# Reading an Antibody Interface on a LuxR-Type HTH Domain, Swap by Swap

The target is an HTH luxR-type domain-containing protein from Pseudoalteromonas: MSKLTDHDISLIIELRKTLSINVIADKFDVSEATIRYHLSASNQHKKQSLEILNAVKSDIAKGIKTSAACKKNNISTIRYQQLNKSLNTRRGVAI

The starting antibody Fv, heavy and light chains, each numbered sequentially from its own first residue: VH: EVQLVESGGGLVQPGGSLRLSCAASGFTSNNYFMHWVRQAPGKGLEWVASIFVSLSLTSYADSVKGRFTISADTSKNTAYLQMNSLRAEDTAVYYCAREPDPDNPIFRSSVMFYWGQGTLVTVSS VL: DIQMTQSPSSLSASVGDRVTITCRASQSIRKRLAWYQQKPGSAPSLLIYSASNLLSGVPSRFSGSRSGTDFTLTISSLQPEDFATYYCQQTRFSPYYTFGQGTKVEIK

In silico complex, binder last:
Amino acid sequence: MSKLTDHDISLIIELRKTLSINVIADKFDVSEATIRYHLSASNQHKKQSLEILNAVKSDIAKGIKTSAACKKNNISTIRYQQLNKSLNTRRGVAI
Amino acid sequence: EVQLVESGGGLVQPGGSLRLSCAASGFTSNNYFMHWVRQAPGKGLEWVASIFVSLSLTSYADSVKGRFTISADTSKNTAYLQMNSLRAEDTAVYYCAREPDPDNPIFRSSVMFYWGQGTLVTVSS
Amino acid sequence: DIQMTQSPSSLSASVGDRVTITCRASQSIRKRLAWYQQKPGSAPSLLIYSASNLLSGVPSRFSGSRSGTDFTLTISSLQPEDFATYYCQQTRFSPYYTFGQGTKVEIK
């Protein structure tokens, strides 16, 4: 039995914006528990990303150089810039 | 009372572009999958592209990725297939097809329940 | 990707014959299979969804069945309007819709 691909998971997360879990589970022929698992993991990943972003922004506000703030928070400067752009531009659009 | 009407087919040279339209009527929701399915002369059905209209979520067959773009304009109840870099093997009748609304009991079957009558695209020198 | 192998590619039959068309999936799709009929010059039309469920308005001479990954469309007594091409389609994996290559049913 084939597993959900990363593409399938991304689609499920987006479809949840307008479709109920049982409809999505029927569409992808998986259990509702499988759908809930992937939704929960995605939300936790977004929450962790926001926490890192806010920690870096807080350090910068205290006068720490951007590169040093990113190193302190275990994120590359490039990744920080991508997260900051994505969340600000889309007002929290799912990663 | 549900109708799908394709338009925009025609003769085009290799490397050319063409935009197909699928006008829909009799639907009340934008929460649905719409598909393009093509059929080369004397050949079988081949899925081309899909869109979940309200969220603009798209997917494409490998044979058309990078060349074709599916889109929709909900204000006109119309879906589109922009076809670029056309090749002779893209010659086909192009159908738009739609799944039932998500609250329909048949929805879980993911069937293409509604079909248009097709529009012919001929790619030839 | 999932492969749908349909057989035969064509067959000749007389009115009143029992006709059987088969479709095999390359992996399990459970019951997520549809059958379509297409007459010359027309779009396909849905006959059967979920392997064995007749769509409302489809004549009862049509039936579908499943044994594992093998699916069968049967026409119990072929009628003149049944001369057409028939396609199976897997409907389990929504972004990767796959059709069988079709079976043309011709008059003998």

The structures here are computed, and every change in binding is judged by a structure prediction model's confidence in the interface, not by a laboratory measurement.

## CDR-H2, CDR-H3 and CDR-L3

The first variant carries heavy Phe52His / light Arg92Leu, and it is predicted to bind less tightly than the reference, which at this point is the starting design. In the reference, heavy Phe52 in CDR-H2 rests against target Leu15 and Leu19, while light Arg92 in CDR-L3 forms a salt bridge with target Asp29. The model finds no dependable placement for the variant, so its new contacts can't be read. A plausible reason is that histidine is a smaller, more polar partner for the two leucines, and leucine has no charge to offer Asp29. The pair doesn't show which swap matters more. The starting design remains the reference.

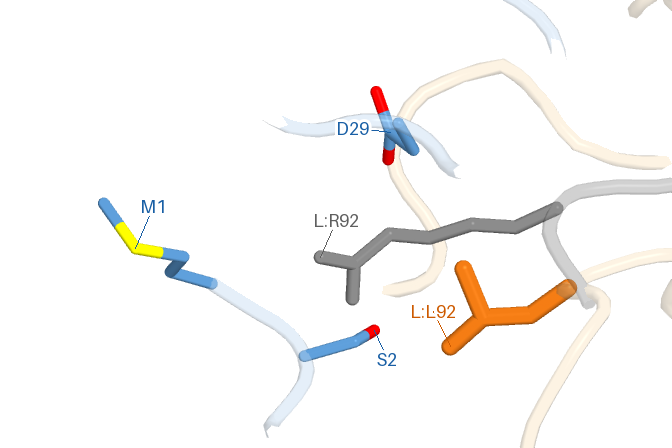
Light Arg92Leu, with the old side chain in gray, the new one in orange and target Met1, Ser2 and Asp29 in blue. Only one of the repeated predictions is pictured each time, with dashes for its possible hydrogen bonds; only those that persist from model to model count as bonds in the text.

Next comes heavy Phe107Arg / heavy Ser110Arg, both in CDR-H3. The modelled verdict is destabilizing for binding. In the reference, Phe107 packs against target Val23 and Lys27, and Ser110 makes only slight contact with Lys27. With both arginines in place, the predicted complex is too uncertain to read contacts from. Two added positive charges close to a lysine probably repel it, and Phe107 also gives up its nonpolar ring. Neither swap is kept.

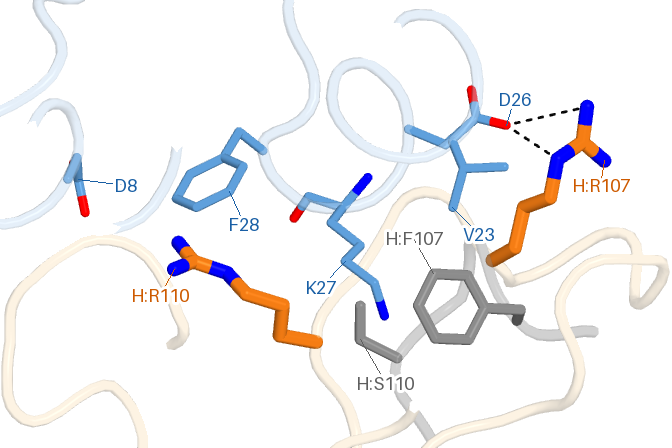
Heavy Phe107Arg and Ser110Arg, shown with target Asp8, Val23, Asp26, Lys27 and Phe28.

## CDR-H1 and the Tip of CDR-L3

Consider heavy Asn31Arg / light Phe93Tyr. What this variant does to predicted binding, relative to the reference, is improve it. Heavy Asn31 in CDR-H1 only grazes target Thr18 and Leu19; Arg31 packs on Thr18, and its side chain hydrogen-bonds to that residue's backbone. Light Phe93 in CDR-L3 has no lasting contact with the target, while Tyr93 makes light contact with target Ser2, Lys3 and Asp8. The longer, polar arginine likely reaches a partner that asparagine doesn't, though the tyrosine may contribute too. Both swaps are carried forward, and this variant becomes the reference.

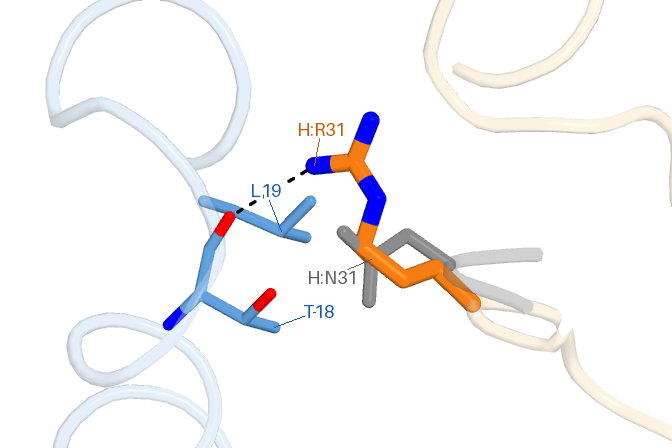
Heavy Asn31Arg beside target Thr18 and Leu19.

Now light Tyr93Trp / light Tyr96Asp, again in CDR-L3. With these swaps, the binder is expected to hold the target about as well as before. Trp93 trades Tyr93's light touches for packing on target Leu11 and Phe28. At position 96, Tyr hydrogen-bonds to target Asp8, and Asp96 keeps no steady contact. Elsewhere, light Arg32 gains a salt bridge with target Asp29, while heavy Arg31 and Leu55 each lose some packing. One reading is that the tryptophan's greasy contacts offset the loss at 96, where two acidic side chains would tend to repel. With no predicted gain, the reference keeps both tyrosines.

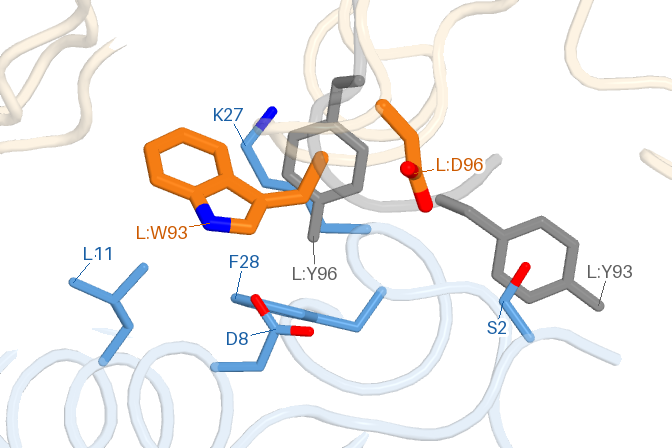
Light Tyr93Trp and Tyr96Asp near target Ser2, Asp8, Leu11, Lys27 and Phe28, with the old binder laid onto the new pose.

## CDR-H3, CDR-L1 and CDR-H2

The variant with heavy Glu99Arg / light Arg30Asn falls far short of the reference in predicted binding. Heavy Glu99 in CDR-H3 forms a salt bridge with target Lys27. Light Arg30 in CDR-L1 packs on target Asp29, forms a salt bridge with it and hydrogen-bonds to its backbone. No trustworthy pose emerges for the variant. The charges suggest why: Arg99 would set positive against positive at Lys27, and Asn30 can't form a salt bridge with Asp29. Either loss could matter, and the pair doesn't separate them. The reference keeps Glu99 and Arg30.

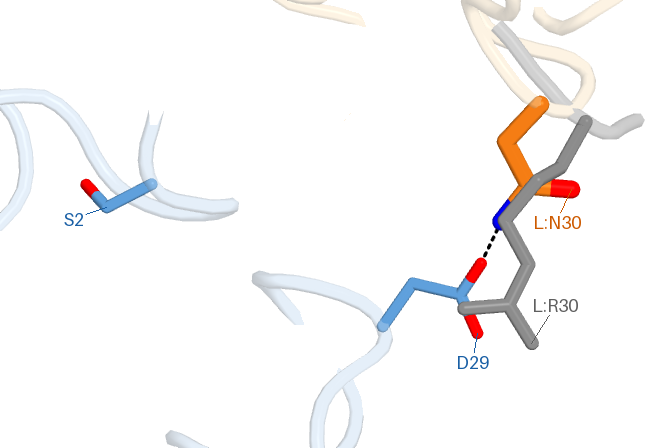
Light Arg30Asn beside target Ser2 and Asp29.

Heavy Phe52Tyr / light Ser94Gly gives a binder that is likely much looser than the reference, by prediction. Yet the modelled contacts look respectable. Phe52 packs on target Leu15 and Thr18; Tyr52 packs on Leu15 and Leu19 and adds a hydrogen bond to Thr18. Light Ser94 touches target His7 and Asp8 lightly, and Gly94 touches only Asp8. Light Arg32 even gains a salt bridge with target Asp29, although heavy Leu55 loses its packing on Leu15. These modest changes don't account for so large a predicted drop. The variant is set aside, a reminder that a new hydrogen bond doesn't guarantee a better interface.

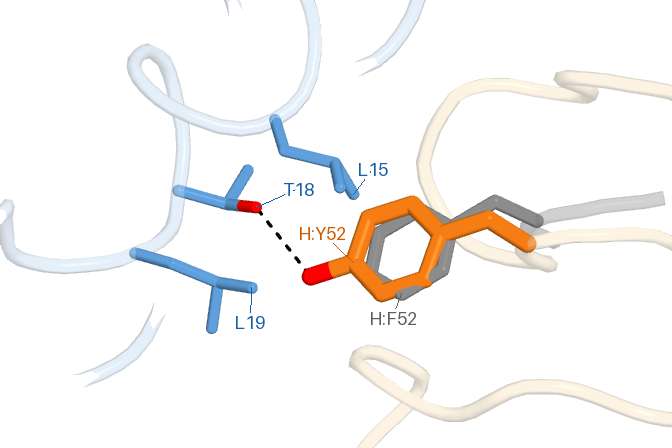
Heavy Phe52Tyr with target Leu15, Thr18 and Leu19.

The variant heavy Leu57Phe / light Arg92Tyr gets a predicted verdict of stabilizing for binding. Heavy Leu57 in CDR-H2 packs on target Leu11, Glu14 and Leu15. Phe57 keeps Leu11 and Glu14, gives up Leu15, and adds His7 and Ser10. Light Arg92 packs on target Asp29 and forms a salt bridge with it; Tyr92 still packs on Asp29, adds packing on Lys3, and forms a hydrogen bond to Lys3 through its own backbone. Nearby, heavy Ser59 gains a hydrogen bond to His7, and light Arg32 picks up a salt bridge with Asp29. The larger aromatic side chain at heavy 57 probably covers more of the helix, but the tyrosine may share the credit. Both swaps join the reference.

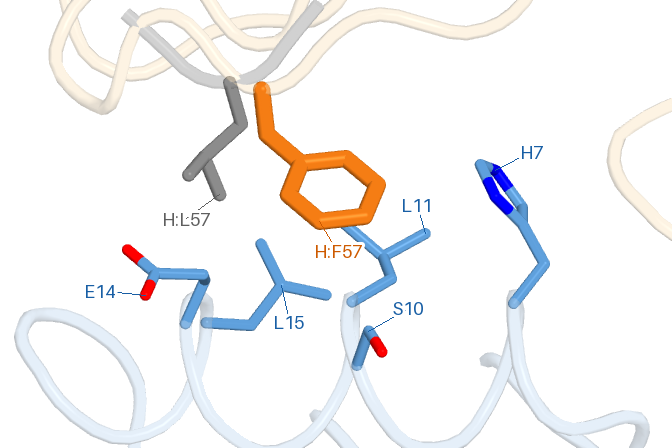
Heavy Leu57Phe against target His7, Ser10, Leu11, Glu14 and Leu15.

## CDR-H1, CDR-H3 and Their Neighbors

What heavy Arg31Lys / heavy Arg108Met does to predicted binding, relative to the reference, is reduce it. Lys31 keeps the hydrogen bond to target Thr18 and also packs on it, so little seems lost there. Arg108 in CDR-H3 packs on target Asp26 and forms a salt bridge with it; Met108 keeps only the packing. Light Arg32 also loses its salt bridge with target Asp29. The likeliest explanation is that methionine has no charge to answer the aspartate's, though the lysine swap can't be cleared on this evidence. Both arginines stay in the reference.

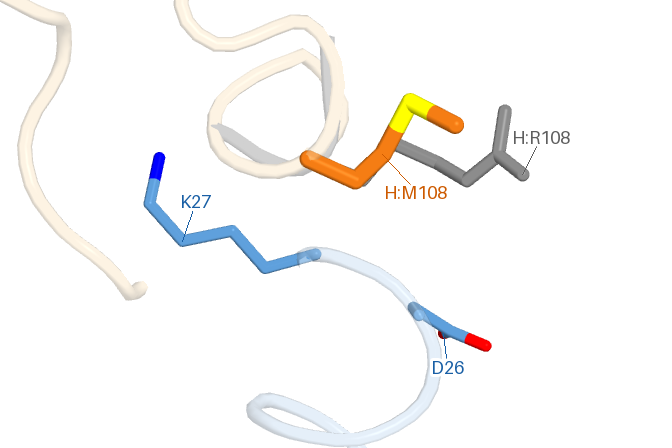
Heavy Arg108Met near target Asp26 and Lys27.

With heavy Pro100Ala / light Ser94Leu, the binder may well hold the target more tightly, according to the model. Heavy position 100 has no steady target contact before or after the swap, so the contacts say nothing about what the alanine does. Light Ser94 hydrogen-bonds to target Asp8; Leu94 gives that up and packs on target Lys27 and Phe28 instead. Heavy Arg108 gains packing on target Val23, while light Arg32 loses its salt bridge with Asp29. Nonpolar contact with Phe28 probably suits leucine better than serine, but an indirect effect from position 100 remains possible. The reference now includes both swaps.

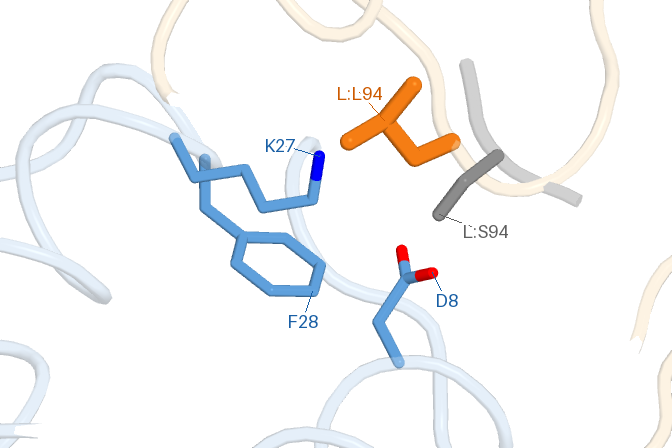
Light Ser94Leu with target Asp8, Lys27 and Phe28.

The heavy Phe52Leu / heavy Thr58Ala variant, with both swaps in CDR-H2, falls well below the reference in predicted binding. Phe52 packs on target Leu15 and Thr18, and Thr58 barely meets target His7. The model can't place the variant with confidence. Leucine stays nonpolar but lacks the aromatic ring, which may leave the patch around Leu15 less well covered. Since Thr58 contributes so little contact, its swap looks like the smaller loss, but that is only an inference. Phe52 and Thr58 remain.

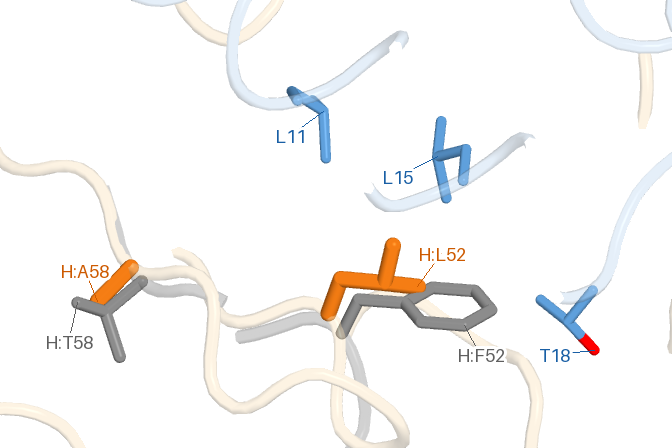
Heavy Phe52Leu and Thr58Ala near target Leu11, Leu15 and Thr18, with the variant laid onto the earlier design's pose.

## The Charged Positions and CDR-L3

Heavy Arg108Lys / light Arg30Leu is predicted to give a far looser binder than the reference. Arg108 packs on target Val23 and Asp26 and forms a salt bridge with Asp26; Lys108 retains only the packing on Asp26. Light Arg30 packs on target Asp29 and forms a salt bridge with it, and Leu30 keeps just the packing. Heavy Phe33 also loses its contacts with target Leu15 and Lys27, while light Arg32 gains a salt bridge with Asp29. Lysine is still positively charged, so charge alone doesn't seem to be enough at heavy 108; the loss of charge at light 30 may weigh as much. The reference is unchanged.

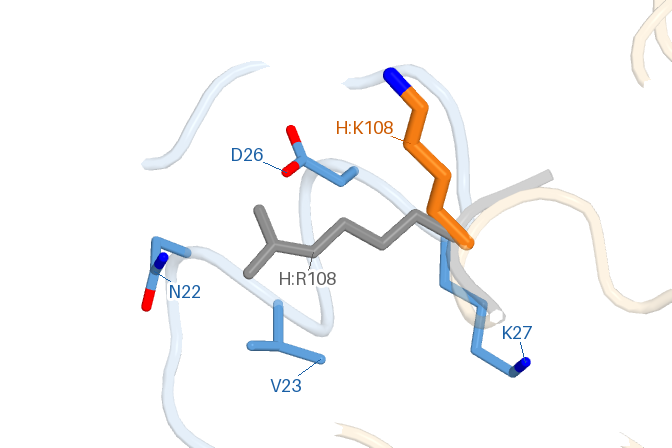
Heavy Arg108Lys beside target Asn22, Val23, Asp26 and Lys27.

For light Arg30Asn / light Tyr92Glu, the computed verdict is strongly destabilizing. In the reference, Arg30 has its salt bridge and packing with target Asp29, and Tyr92 packs on target Lys3 and Asp29 while its backbone hydrogen-bonds to Lys3. The variant has no reliable pose. Asparagine removes a positive charge near Asp29 and glutamate adds a negative one, so repulsion is a reasonable suspicion, even though Lys3 could in principle attract the glutamate. Arg30 and Tyr92 are retained.

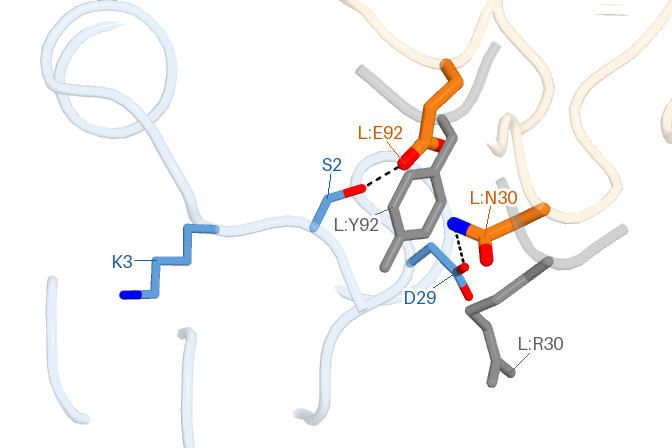
Light Tyr92Glu and Arg30Asn around target Ser2, Lys3 and Asp29.

Heavy Glu99Tyr / heavy Arg108Tyr puts two tyrosines into CDR-H3, and what it does to predicted binding, relative to the reference, is reduce it sharply. Glu99 forms a salt bridge with target Lys27; Arg108 forms one with Asp26 and also packs on Asp26 and Val23. The variant's pose is too uncertain to interpret. Tyrosine can pack and hydrogen-bond, but it can't replace either salt bridge, which probably contributes to the drop. The charged pair stays.

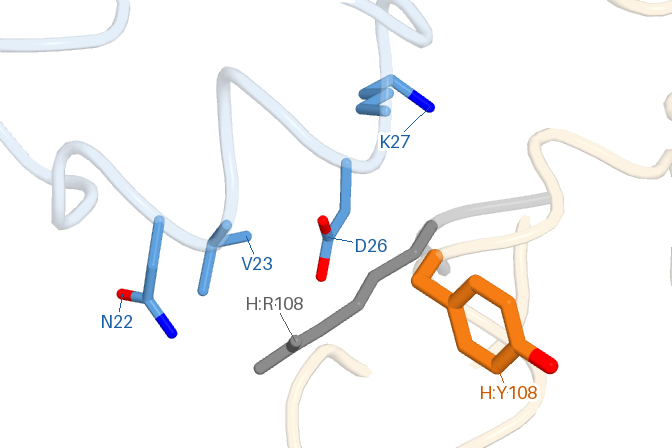
Heavy Arg108Tyr near target Asn22, Val23, Asp26 and Lys27, with the variant laid onto the earlier design's pose.

With light Arg30Ile / light Leu94Lys, the binder may well hold the target less tightly, the model suggests. Ile30 still packs on target Asp29 but loses the salt bridge. Lys94 packs on target Lys27 and Phe28, just as Leu94 does. Heavy Arg108 swaps its packing on Val23 for a salt bridge with Asp29, and heavy Ser59 loses its packing on His7. The contact list at 94 looks the same, but a lysine beside Lys27 likely brings repulsion that the list doesn't show. The reference keeps Arg30 and Leu94.

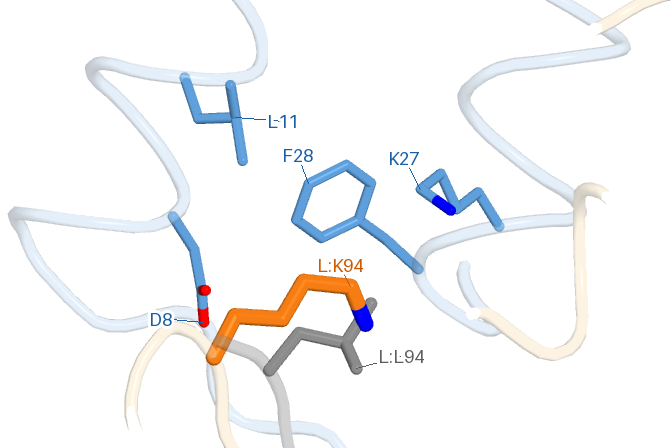
Light Leu94Lys with target Asp8, Leu11, Lys27 and Phe28.

## The Aromatic Side Chains of the Heavy Chain

The heavy Phe57Ile / heavy Phe107Asn variant's predicted binding is far weaker than the reference's. Phe57 packs on target His7, Ser10, Leu11 and Glu14; Ile57 keeps only Leu11 and Glu14. Phe107 packs on target Leu19, Val23 and Lys27, with a backbone hydrogen bond to Lys27. Asn107 keeps that backbone bond and adds another hydrogen bond to Lys27, but its packing is gone. Heavy Phe33 also loses contact with target Leu11 and Lys27. Two smaller side chains probably leave nonpolar surface uncovered, and the added hydrogen bond doesn't appear to compensate. Both phenylalanines stay.

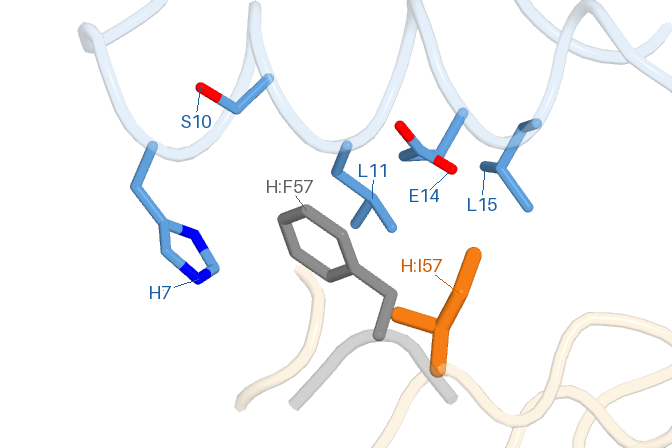
Heavy Phe57Ile against target His7, Ser10, Leu11, Glu14 and Leu15.

Heavy Phe57Arg / heavy Phe107Val targets the same two positions, and the binder is again likely much looser than the reference, by prediction. The contacts at stake are the same: Phe57 on His7, Ser10, Leu11 and Glu14, and Phe107 on Leu19, Val23 and Lys27. No dependable pose shows what replaces them. Arginine might be drawn to Glu14, but any such attraction seemingly fails to make up for the lost aromatic packing, and valine is smaller than phenylalanine. The reference is untouched.

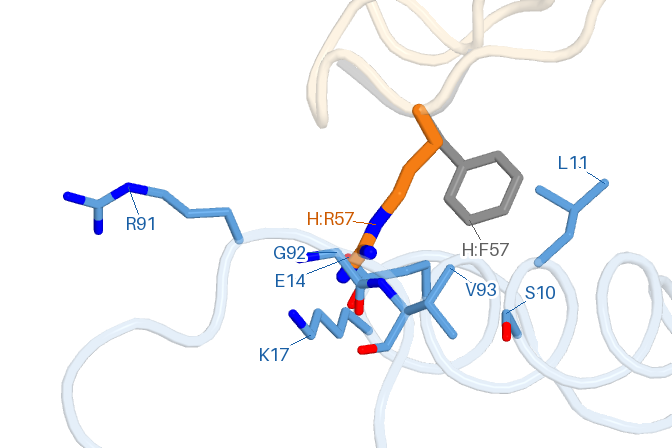
Heavy Phe57Arg near target Ser10, Leu11, Glu14, Lys17, Arg91, Gly92 and Val93, with the variant laid onto the earlier design's pose.

Heavy Phe57Tyr / heavy Arg108Trp keeps an aromatic ring at 57 and introduces one at 108. It is predicted to be strongly destabilizing for binding. The variant's pose is not reliable enough to compare with Phe57's packing or with Arg108's salt bridge to target Asp26. Tryptophan can't form that salt bridge, which is one likely cost. Whether tyrosine's added hydroxyl also hurts at 57 can't be told from this pair. Neither swap is adopted.

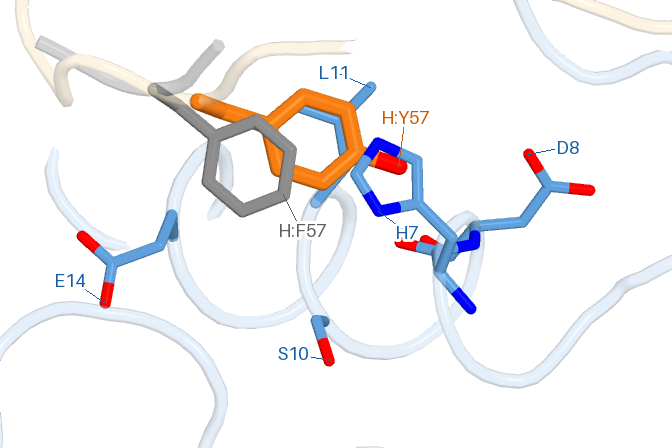
Heavy Phe57Tyr with target His7, Asp8, Ser10, Leu11 and Glu14, with the variant laid onto the earlier design's pose.

What heavy Phe33Leu / heavy Pro102Ala does to predicted binding, relative to the reference, is reduce it greatly. Phe33 in CDR-H1 packs on target Leu11, Leu15 and Lys27, and Pro102 in CDR-H3 packs on target Leu19. The model offers no confident arrangement for the variant. Both replacements are smaller, so reduced nonpolar coverage is a fair guess, with no way to divide the blame. The reference keeps Phe33 and Pro102.

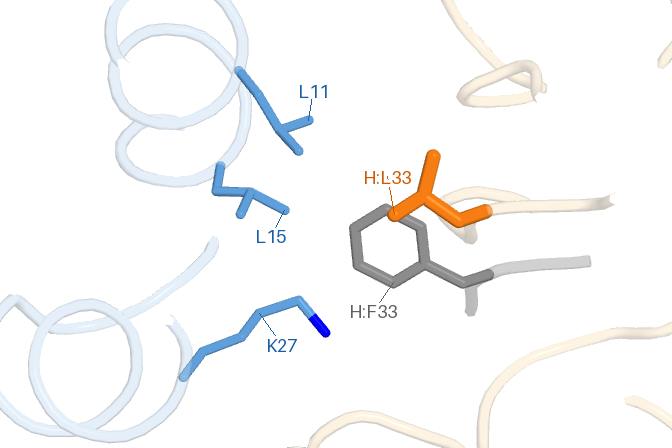
Heavy Phe33Leu beside target Leu11, Leu15 and Lys27.

## The Assembled Interface

The best design overall is the one carrying heavy Asn31Arg, Leu57Phe and Pro100Ala with light Phe93Tyr, Arg92Tyr and Ser94Leu. Its predicted binding is far better than that of the starting design, and its modelled interface is confident: VH: EVQLVESGGGLVQPGGSLRLSCAASGFTSNRYFMHWVRQAPGKGLEWVASIFVSLSFTSYADSVKGRFTISADTSKNTAYLQMNSLRAEDTAVYYCAREADPDNPIFRSSVMFYWGQGTLVTVSS VL: DIQMTQSPSSLSASVGDRVTITCRASQSIRKRLAWYQQKPGSAPSLLIYSASNLLSGVPSRFSGSRSGTDFTLTISSLQPEDFATYYCQQTYYLPYYTFGQGTKVEIK

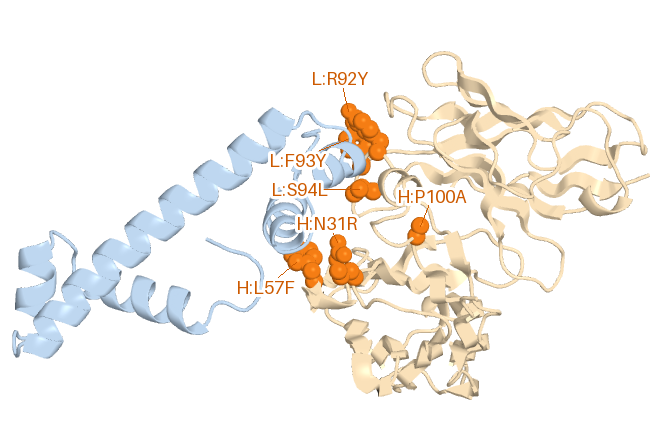
The whole complex, with the target in pale blue, the binder in pale orange and the side chains that differ from the start as orange spheres.

## What This Target Wants from a Binder

Every variant pairs two swaps, so these lessons describe what the predictions favor, not proven effects of single residues.

Along target Leu11, Leu15, Leu19 and Val23, the predictions favor nonpolar and mostly aromatic side chains from the heavy chain. Phe52 outranks His, Tyr and Leu, and Phe107 outranks Arg, Asn and Val, always with a second swap present. Phe57 arrives in an improving pair, and Ile, Arg and Tyr there all appear in losing ones. Phe33 and Pro102 are tested only together, so their separate worth is open.

Around target Lys27, Asp26 and Asp29, charge matters. Heavy Glu99 suits Lys27, and neither Arg nor Tyr looks like a good substitute. Heavy Arg108 suits Asp26; Met, Lys, Tyr and Trp all sit in losing pairs. Light Arg30 suits Asp29, with Asn, Leu and Ile all in losing pairs.

The light chain's CDR-L3 is more varied. Position 92 favors Tyr in the pairs tried, with Leu and Glu in losing ones. Position 93 accepts Tyr and perhaps Trp. Position 94 favors Leu, which can pack on Phe28, over Ser, Gly or Lys. At heavy 31, Arg reaches Thr18; Lys makes similar contacts, but its only test is in a losing pair.

What to avoid, then, is extra positive charge beside Lys27, loss of the positive side chains facing Asp26 and Asp29, and the exchange of a well-packed phenylalanine for something smaller or more polar in the hope that a new hydrogen bond will pay for it.